Scientist: One glutamate stands out on this PemK-like protein from Eubacteriales: it lies on a strand and pairs with an arginine from each chain of an antibody Fv. The target sequence is: MIGKIYWVIFKYYDNVKHSMSFKKRPVLIIGEADRKDYVVLPISRVTRKEHLDMRYDFEMQGKDYPALLLKATSYVRTHKQTVVNIGELAECIADFREEYPEAYISVMALVEEFQKELINKAF

The starting Fv, numbered sequentially along each chain, is: VH: QVQLQQSGPRLVRPSQTLSLTCAISGDSSSPVLSLGSWIRQSPSRGLEWLGRTPLQISGFNDYAVSVKSRITVNPDTSRNQFTLQLNSVTPEDTALYYCARFPNEAPGGYFDYWGQGTLVTVSS VL: QSALTQPASVSGSPGQSITISCTGTSSDVLAGNLVTWYQQHPDKAPKVLLYYVNKRASGVSSRFSGSKSGNTASLTISGLQAEDQADYHCSSRAGIEEFVFGGGTKLTVL

Co-folded model of the target and the binder:
Amino acid sequence: MIGKIYWVIFKYYDNVKHSMSFKKRPVLIIGEADRKDYVVLPISRVTRKEHLDMRYDFEMQGKDYPALLLKATSYVRTHKQTVVNIGELAECIADFREEYPEAYISVMALVEEFQKELINKAF
Amino acid sequence: QVQLQQSGPRLVRPSQTLSLTCAISGDSSSPVLSLGSWIRQSPSRGLEWLGRTPLQISGFNDYAVSVKSRITVNPDTSRNQFTLQLNSVTPEDTALYYCARFPNEAPGGYFDYWGQGTLVTVSS
Amino acid sequence: QSALTQPASVSGSPGQSITISCTGTSSDVLAGNLVTWYQQHPDKAPKVLLYYVNKRASGVSSRFSGSKSGNTASLTISGLQAEDQADYHCSSRAGIEEFVFGGGTKLTVL
């Protein structure tokens, strides 16, 4: 599981339709939080540059990461760790750690830096 | 030990709807989402993937561009089944139809279990 | 039309090695490592041999190996045996939501 990119299915209430809907988002799995729960980093396009975090958004251009099937420049958001349940994992689309081990190390270094900053600020 | 069993008519008239059902037995307790798919095979076109649905939820389907306007694939979670409906068929839809399971464990995935196949003839 | 091109047939003698090619008609179809190979004997459903270019499915002989270079994937069967006589299909993705298959290759063991 760890080091792989999955599509995660999120259930949400659609206020336009007045019903439950689903959305897929890619995530990078970096660890286990609990039995059946995984720590993930969201992967997203950032359409506005001012929303980029220059320190913690890890840039991936499609031409540099062909195994990821990116449609546009995408970012691993290393400062936006979240927890997902195994039942929300829909499809594994790549083994990021296997295909791009140096990039994976760089992503994890940013995670470590963010965690240190988080801890320092909590005191 | 997972088995997929297909059922449905073998002869369909042009312009009507082709309907098939795939029943899954042997391993339905996994908490991880799996997808059911329909794939057909003919001498002129080979294997063609048609569409898929998650087996545990509805409303999150993928369909091949070539049939997208005519196809519906739905899960029936109460019976551990999923269905194919292909509208407005022509003789070019004559093929051997398979259902198959797509687990989400392996990168890129593959169709790990297949039904026995149903030869559907579209003819008047 | 198939977005993946395979030779219609190949043949070999027992004990030889053979290679079946699978070439994408555009760079988008064989982008990345989402390549799967299936074996199909007459009157049987396809059975997976390899996935993710070169990973063997459970119970598949090490005589089956895979590779990819640019827009072409290859299945190699070494130590060819009579039971290897079958149709072989490659499969990949057209984008993340759509699966495509090659036209298939008939392997004849002489």
């Amino acid at each position: 599981m760890i080091g792989k990119i999955y599509w995660v299915i999120f259930k949400y209430y659609d206020n336009v339709k007045h019903s439950m809907s689903f959305k897929k988002r890619p995530v990078l799995i970096i660890g286990e939080a609990d039995r059946k729960d995984y720590v993930v980093l969201p992967i997203s396009r950032v359409t506005r540059k001012e929303h980029l975090d220059m320190r913690y958004d890890f840039e991936m251009q499609g031409k540099d990461y062909p195994a990821l099937l990116l449609k546009a420049t995408s970012y691993v958001r290393t400062h936006k760790q979240t927890v997902v349940n195994i039942g929300e994992l829909a499809e594994c689309i790549a083994d990021f750690r296997e295909e791009y081990p140096e990039a994976y190390i760089s992503v994890m270094a940013l995670v470590e830096e963010f965690q240190k900053e988080l801890i320092n600020k909590a005191f | 030990q997972v088995q997929l069993q297909q059922s449905g008519p073998r002869l369909v008239r042009p312009s009507q709807t082709l309907s098939l059902t795939c029943a899954i037995s042997g391993d339905s307790s996994s908490p991880v989402l799996s997808l059911g798919s329909w794939i057909r095979q003919s001498p002129s076109r080979g294997l063609e993937w048609l569409g898929r649905t998650p087996l545990q939820i509805s409303g999150f389907n993928d369909y091949a561009v070539s049939v997208k306007s005519r196809i519906t694939v739905n899960p029936d979670t109460s019976r551990n089944q999923f269905t194919l409906q292909l509208n407005s068929v022509t003789p070019e839809d004559t093929a051997l139809y398979y259902c198959a399971r797509f687990p989400n464990e392996a990168p890129g995935g593959y169709f790990d279990y297949w039904g026995q196949g149903t030869l559907v003839t579209v003819s008047s | 039309q198939s977005a993946l091109t395979q030779p219609a047939s190949v043949s070999g003698s027992p004990g030889q090695s053979i290679t079946i090619s699978c070439t994408g008609t555009s760079s988008d179809v064989l982008a990345g490592n989402l390549v799967t190979w299936y074996q199909q004997h007459p009157d049987k459903a396809p059975k997976v041999l390899l996935y993710y270019v070169n990973k063997r499915a459970s119970g598949v002989s090490s005589r089956f190996s895979g590779s990819k270079s640019g827009n072409t994937a290859s299945l190699t069967i070494s130590g060819l045996q009579a039971e290897d006589q079958a149709d072989y299909h490659c499969s990949s993705r057209a984008g993340i939501e759509e699966f495509v298959f090659g036209g298939g290759t008939k392997l004849t063991v002489l």

Colleague: That is target Glu91, held by heavy-chain Arg52 and light-chain Arg93. All structures and binding changes here are computed predictions, not observations.

Scientist: Heavy-chain Pro107 rests on target Cys92, and light-chain Tyr52 hydrogen-bonds to target Glu99 and the Asp95 backbone. Is P107Y with Y52S likely to gain or lose affinity?

Colleague: Likely to lose a great deal, with no reliable pose predicted. Tyrosine may crowd the strand, or serine may fall short of the old partners.

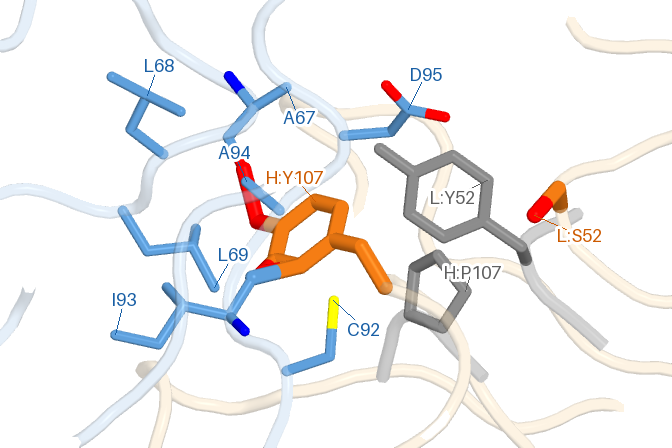
Heavy-chain P107Y and light-chain Y52S near target Cys92 and Asp95, with old side chains gray, new ones orange and target residues blue. Throughout, dashed lines are the polar contacts of just the one model drawn; the description keeps to bonds found in a majority of the models.

Scientist: Heavy-chain Phe60 lies against target Ile9, Phe22 and Lys24, and light-chain Ile96 against target Trp7 and Ile93. What do F60D and I96E do to engagement?

Colleague: Much weaker engagement is expected, and the pose is uncertain. Burying carboxylates against largely nonpolar patches is probably costly.

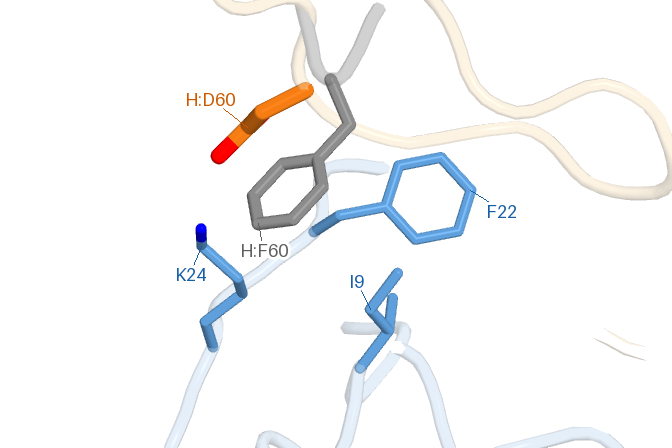
Heavy-chain F60D, laid onto the reference pose, beside target Ile9, Phe22 and Lys24.

Scientist: Heavy-chain Val32 contacts target Ile86, while light-chain Gly32 grazes target Pro66 and Ala67. Do V32L and G32D make a weaker or stronger partner?

Colleague: Apparently neither, by prediction, so the start remains the reference. The pose shifts: the leucine only brushes target Arg35, Tyr38 and Ile86, and the aspartate target Leu69. Heavy-chain Leu33 swaps partners, so gains may offset losses.

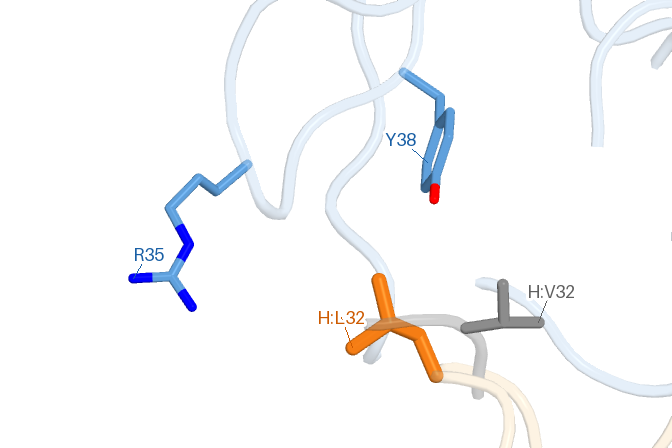
Heavy-chain V32L near target Arg35 and Tyr38, with the old binder laid onto the new pose.

Scientist: Heavy-chain Asn104 hydrogen-bonds to target Tyr6, Leu89 and Ala90, and heavy-chain Gly108 pairs backbones with target Cys92. Would N104I with G108N raise or lower affinity?

Colleague: It is predicted to fall sharply, leaving no dependable pose. Isoleucine's side chain cannot hydrogen-bond, and replacing glycine may distort the loop.

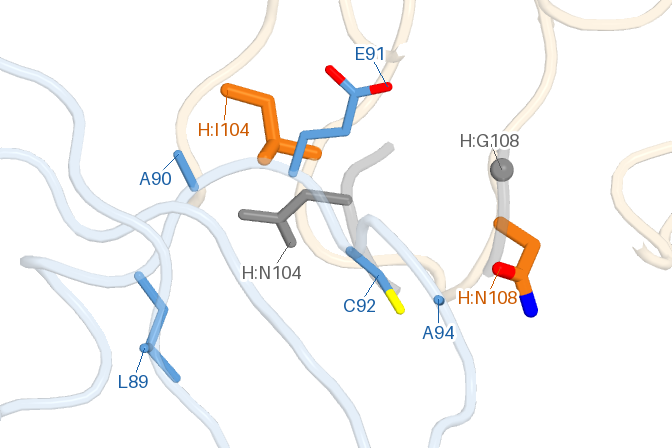
Heavy-chain N104I and G108N beside target Leu89, Ala90, Glu91 and Cys92.

Scientist: Predict the consequence of heavy-chain P107G with light-chain N33K. The proline sits on target Cys92, and the asparagine hydrogen-bonds to target Glu99.

Colleague: Probably far weaker engagement, with the modelled contacts unresolved. Glycine may loosen a loop that proline stiffens, though the lysine could also be responsible.

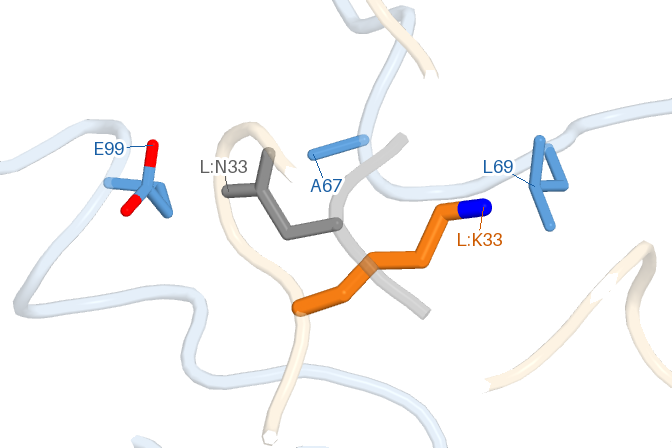
Light-chain N33K near target Ala67, Leu69 and Glu99.

Scientist: Heavy-chain V32W and N104M alter the contact with target Ile86 and the bonds around target Leu89. Is this variant weaker or stronger?

Colleague: Weaker, it appears from the prediction, which settles on no pose. Methionine lacks asparagine's amide, and tryptophan may be too bulky.

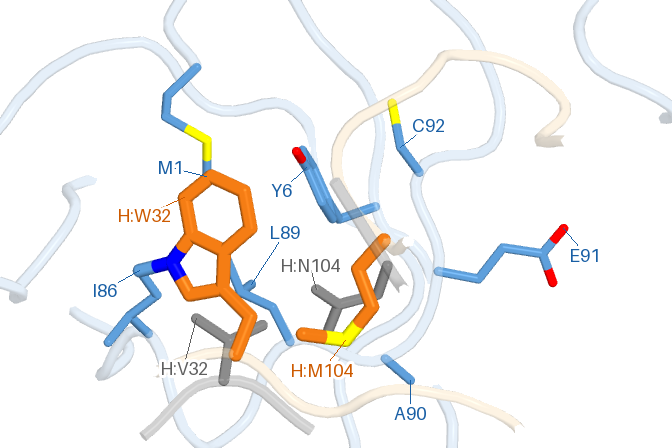
Heavy-chain N104M and V32W near target Tyr6, Ile86, Leu89 and Ala90.

Scientist: Heavy-chain Ile57 and Phe60 both cover target Ile9 and Phe22. Assess affinity after I57L with F60E.

Colleague: A loss is expected, without a trustworthy pose. Leucine is conservative, so I suspect the glutamate, another charge facing a greasy patch, but neither edit is isolated.

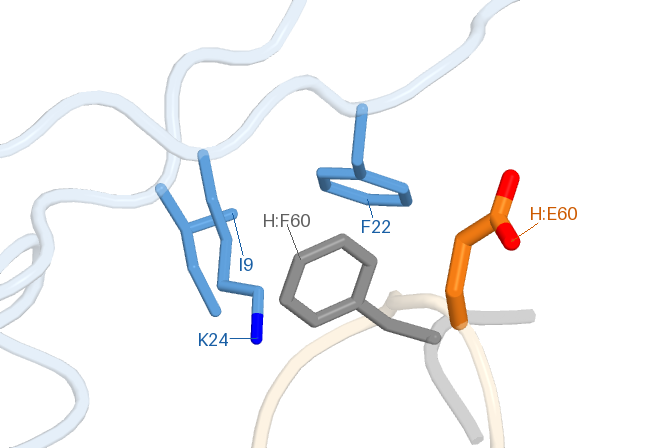
Heavy-chain F60E, laid onto the reference pose, beside target Ile9, Phe22 and Lys24.

Scientist: Heavy-chain Arg52 pairs with target Glu91 near the like charge of target Lys24, and heavy-chain Glu105 skims target Lys4, Tyr6 and Cys92. What follows from R52G with E105G?

Colleague: Weaker predicted engagement, and an unclear placement. Losing the salt bridge may outweigh any relief from repulsion, and two glycines could add flexibility.

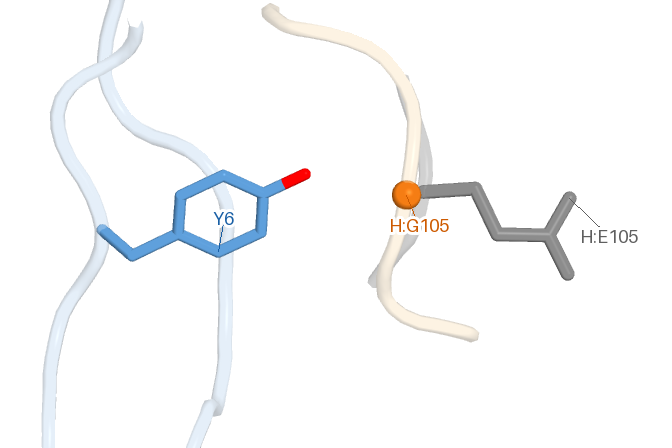
Heavy-chain E105G beside target Tyr6.

Scientist: Light-chain Tyr52 bonds to target Asp95 and Glu99, and light-chain Lys55 forms a salt bridge with target Glu98. Is Y52K with K55Y a weaker or stronger partner?

Colleague: Far weaker in the model, with no convincing pose. The same side chains are present, so this acidic patch seems to care where each sits.

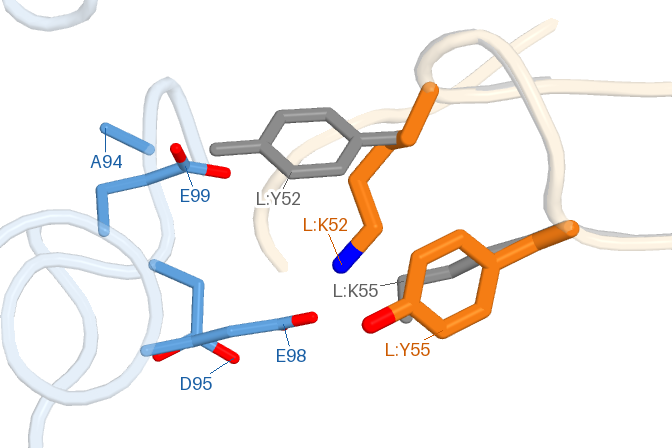
Light-chain Y52K and K55Y, laid onto the reference pose, near target Asp95, Glu98 and Glu99.

Scientist: Heavy-chain Leu35 hardly reaches target Ala90, and light-chain Asn33 bonds to target Glu99. Should L35Y with N33R gain or lose affinity?

Colleague: A gain is predicted, and this becomes the reference. The arginine lies against target Pro66, the tyrosine lightly meets target Lys24, Ala90 and Glu91, and heavy-chain Asn104 gains a backbone bond to target Cys92. The longer side chains may seat the loops better, though their shares are unknown.

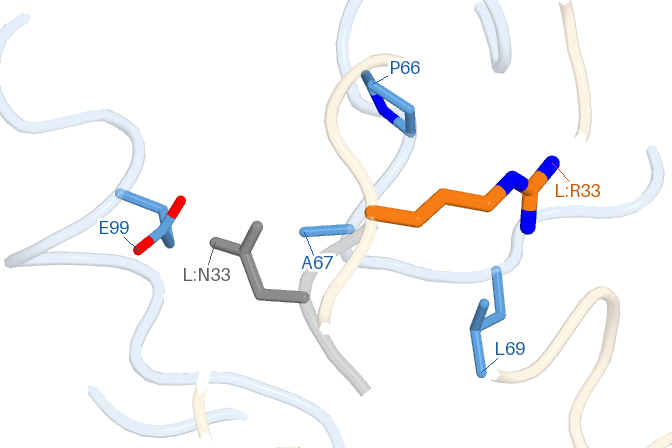
Light-chain N33R near target Pro66, Ala67, Leu69 and Glu99.

Scientist: Heavy-chain Asn104 now bonds to target Leu89 and Cys92, while light-chain Arg93 touches target Leu69 and pairs with Glu91. How do N104H and R93L affect engagement?

Colleague: It is expected to weaken greatly, and no firm pose emerges. Leucine cannot keep the salt bridge, and histidine may fit poorly against the strand.

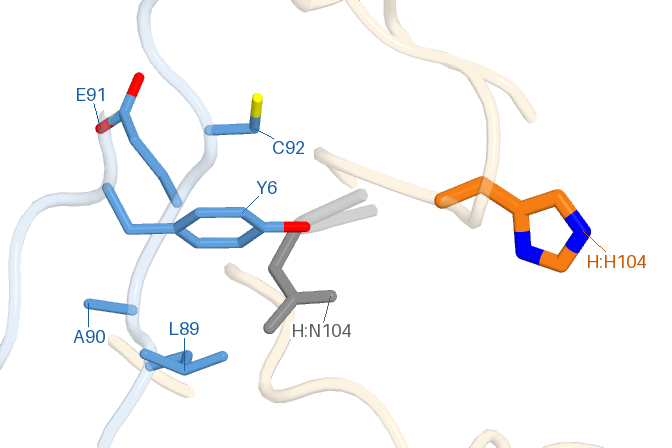
Heavy-chain N104H, laid onto the reference pose, near target Leu89, Glu91 and Cys92.

Scientist: Heavy-chain Pro54 just reaches target Ile9, as light-chain Gly95 does target Leu69. Weaker or stronger with P54L and G95V?

Colleague: Stronger, the prediction suggests, and both edits join the reference. Leucine now packs against target Ile9, while valine still only grazes target Leu69. Fuller nonpolar burial is a plausible reason, though valine may contribute.

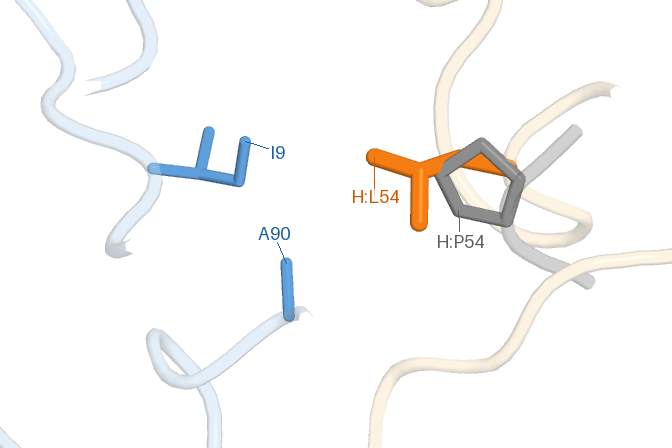
Heavy-chain P54L beside target Ile9 and Ala90.

Scientist: Heavy-chain Phe102 presses on target Glu91, and heavy-chain Glu105 brushes target Tyr6 and Cys92. Does affinity rise or fall with F102Q and E105D?

Colleague: Predicted affinity rises, making this the reference. Glutamine hydrogen-bonds to target Glu91 and aspartate stays peripheral, although heavy-chain Gly108 loses its bond to target Cys92. An amide probably suits a carboxylate better than a phenyl ring does, but the edits come together.

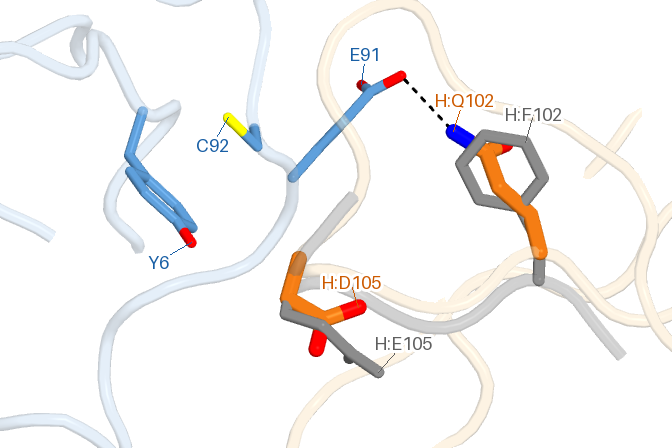
Heavy-chain E105D and F102Q near target Tyr6, Glu91 and Cys92.

Scientist: Heavy-chain Ala106 grazes target Cys92, and light-chain Ile96 nestles among target Trp7, Leu69, Glu91 and Ile93. Predict engagement for A106G with I96Q.

Colleague: Far weaker, as computed. Glutamine touches target Leu69 and bonds to its backbone and that of Leu68. Despite some new contacts elsewhere, heavy-chain Asn104 and Gly108 lose backbone bonds to target Cys92 and Ile93, and light-chain Tyr52 loses its bond to target Glu99. The added glycine may unsettle the loop.

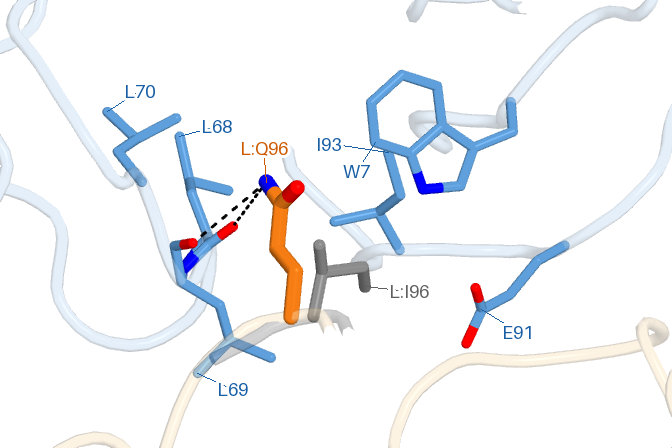
Light-chain I96Q among target Trp7, Leu68, Leu69 and Ile93.

Scientist: Take light-chain I96Q in that same pocket with heavy-chain N104S, where asparagine bonds to target Leu89 and Cys92. A weaker or stronger partner?

Colleague: Apparently neither in the model, so the reference stays. Serine keeps the backbone bond to target Cys92 and touches Ala90. Glutamine bonds to target Trp7 and Leu68 while packing against Trp7, Leu69 and Ile93. That casts suspicion on A106G in the previous variant, unless serine compensates here.

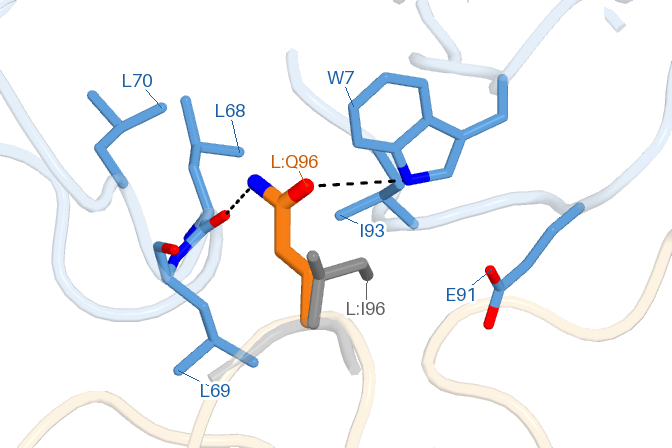
Light-chain I96Q beside target Trp7, Leu68, Leu69 and Ile93.

Scientist: Which design ranks highest overall?

Colleague: The one carrying heavy-chain L35Y, P54L, F102Q and E105D with light-chain N33R and G95V. It has a confidently modelled interface and is predicted to bind far better than the start: VH: QVQLQQSGPRLVRPSQTLSLTCAISGDSSSPVLSYGSWIRQSPSRGLEWLGRTLLQISGFNDYAVSVKSRITVNPDTSRNQFTLQLNSVTPEDTALYYCARQPNDAPGGYFDYWGQGTLVTVSS VL: QSALTQPASVSGSPGQSITISCTGTSSDVLAGRLVTWYQQHPDKAPKVLLYYVNKRASGVSSRFSGSKSGNTASLTISGLQAEDQADYHCSSRAVIEEFVFGGGTKLTVL

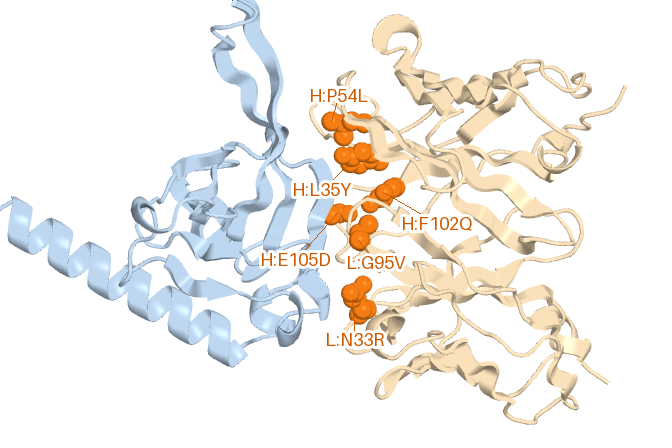
The final complex, with the target pale blue, the binder pale orange and side chains that differ from the start as orange spheres.

Scientist: What does this target want from a binder?

Colleague: The predictions favor polar partners around target Glu91: heavy-chain Arg52 and Gln102, and light-chain Arg93. They favor nonpolar cover over target Ile9 and Phe22, from heavy-chain Leu33, Leu54, Ile57 and Phe60. Along target Cys92 and Ile93, they favor backbone pairing by a heavy-chain loop that keeps Ala106, Pro107 and Gly108, with a small polar residue at 104. On the light-chain side, Ile96 covers target Trp7, Arg33 lies along target Pro66, and Tyr52 bonds to target Glu99.

With the caution that every edit comes paired, they argue against acids on the nonpolar patches, removing either arginine at target Glu91, and larger or greasier side chains at heavy-chain 104 or extra glycines just after it.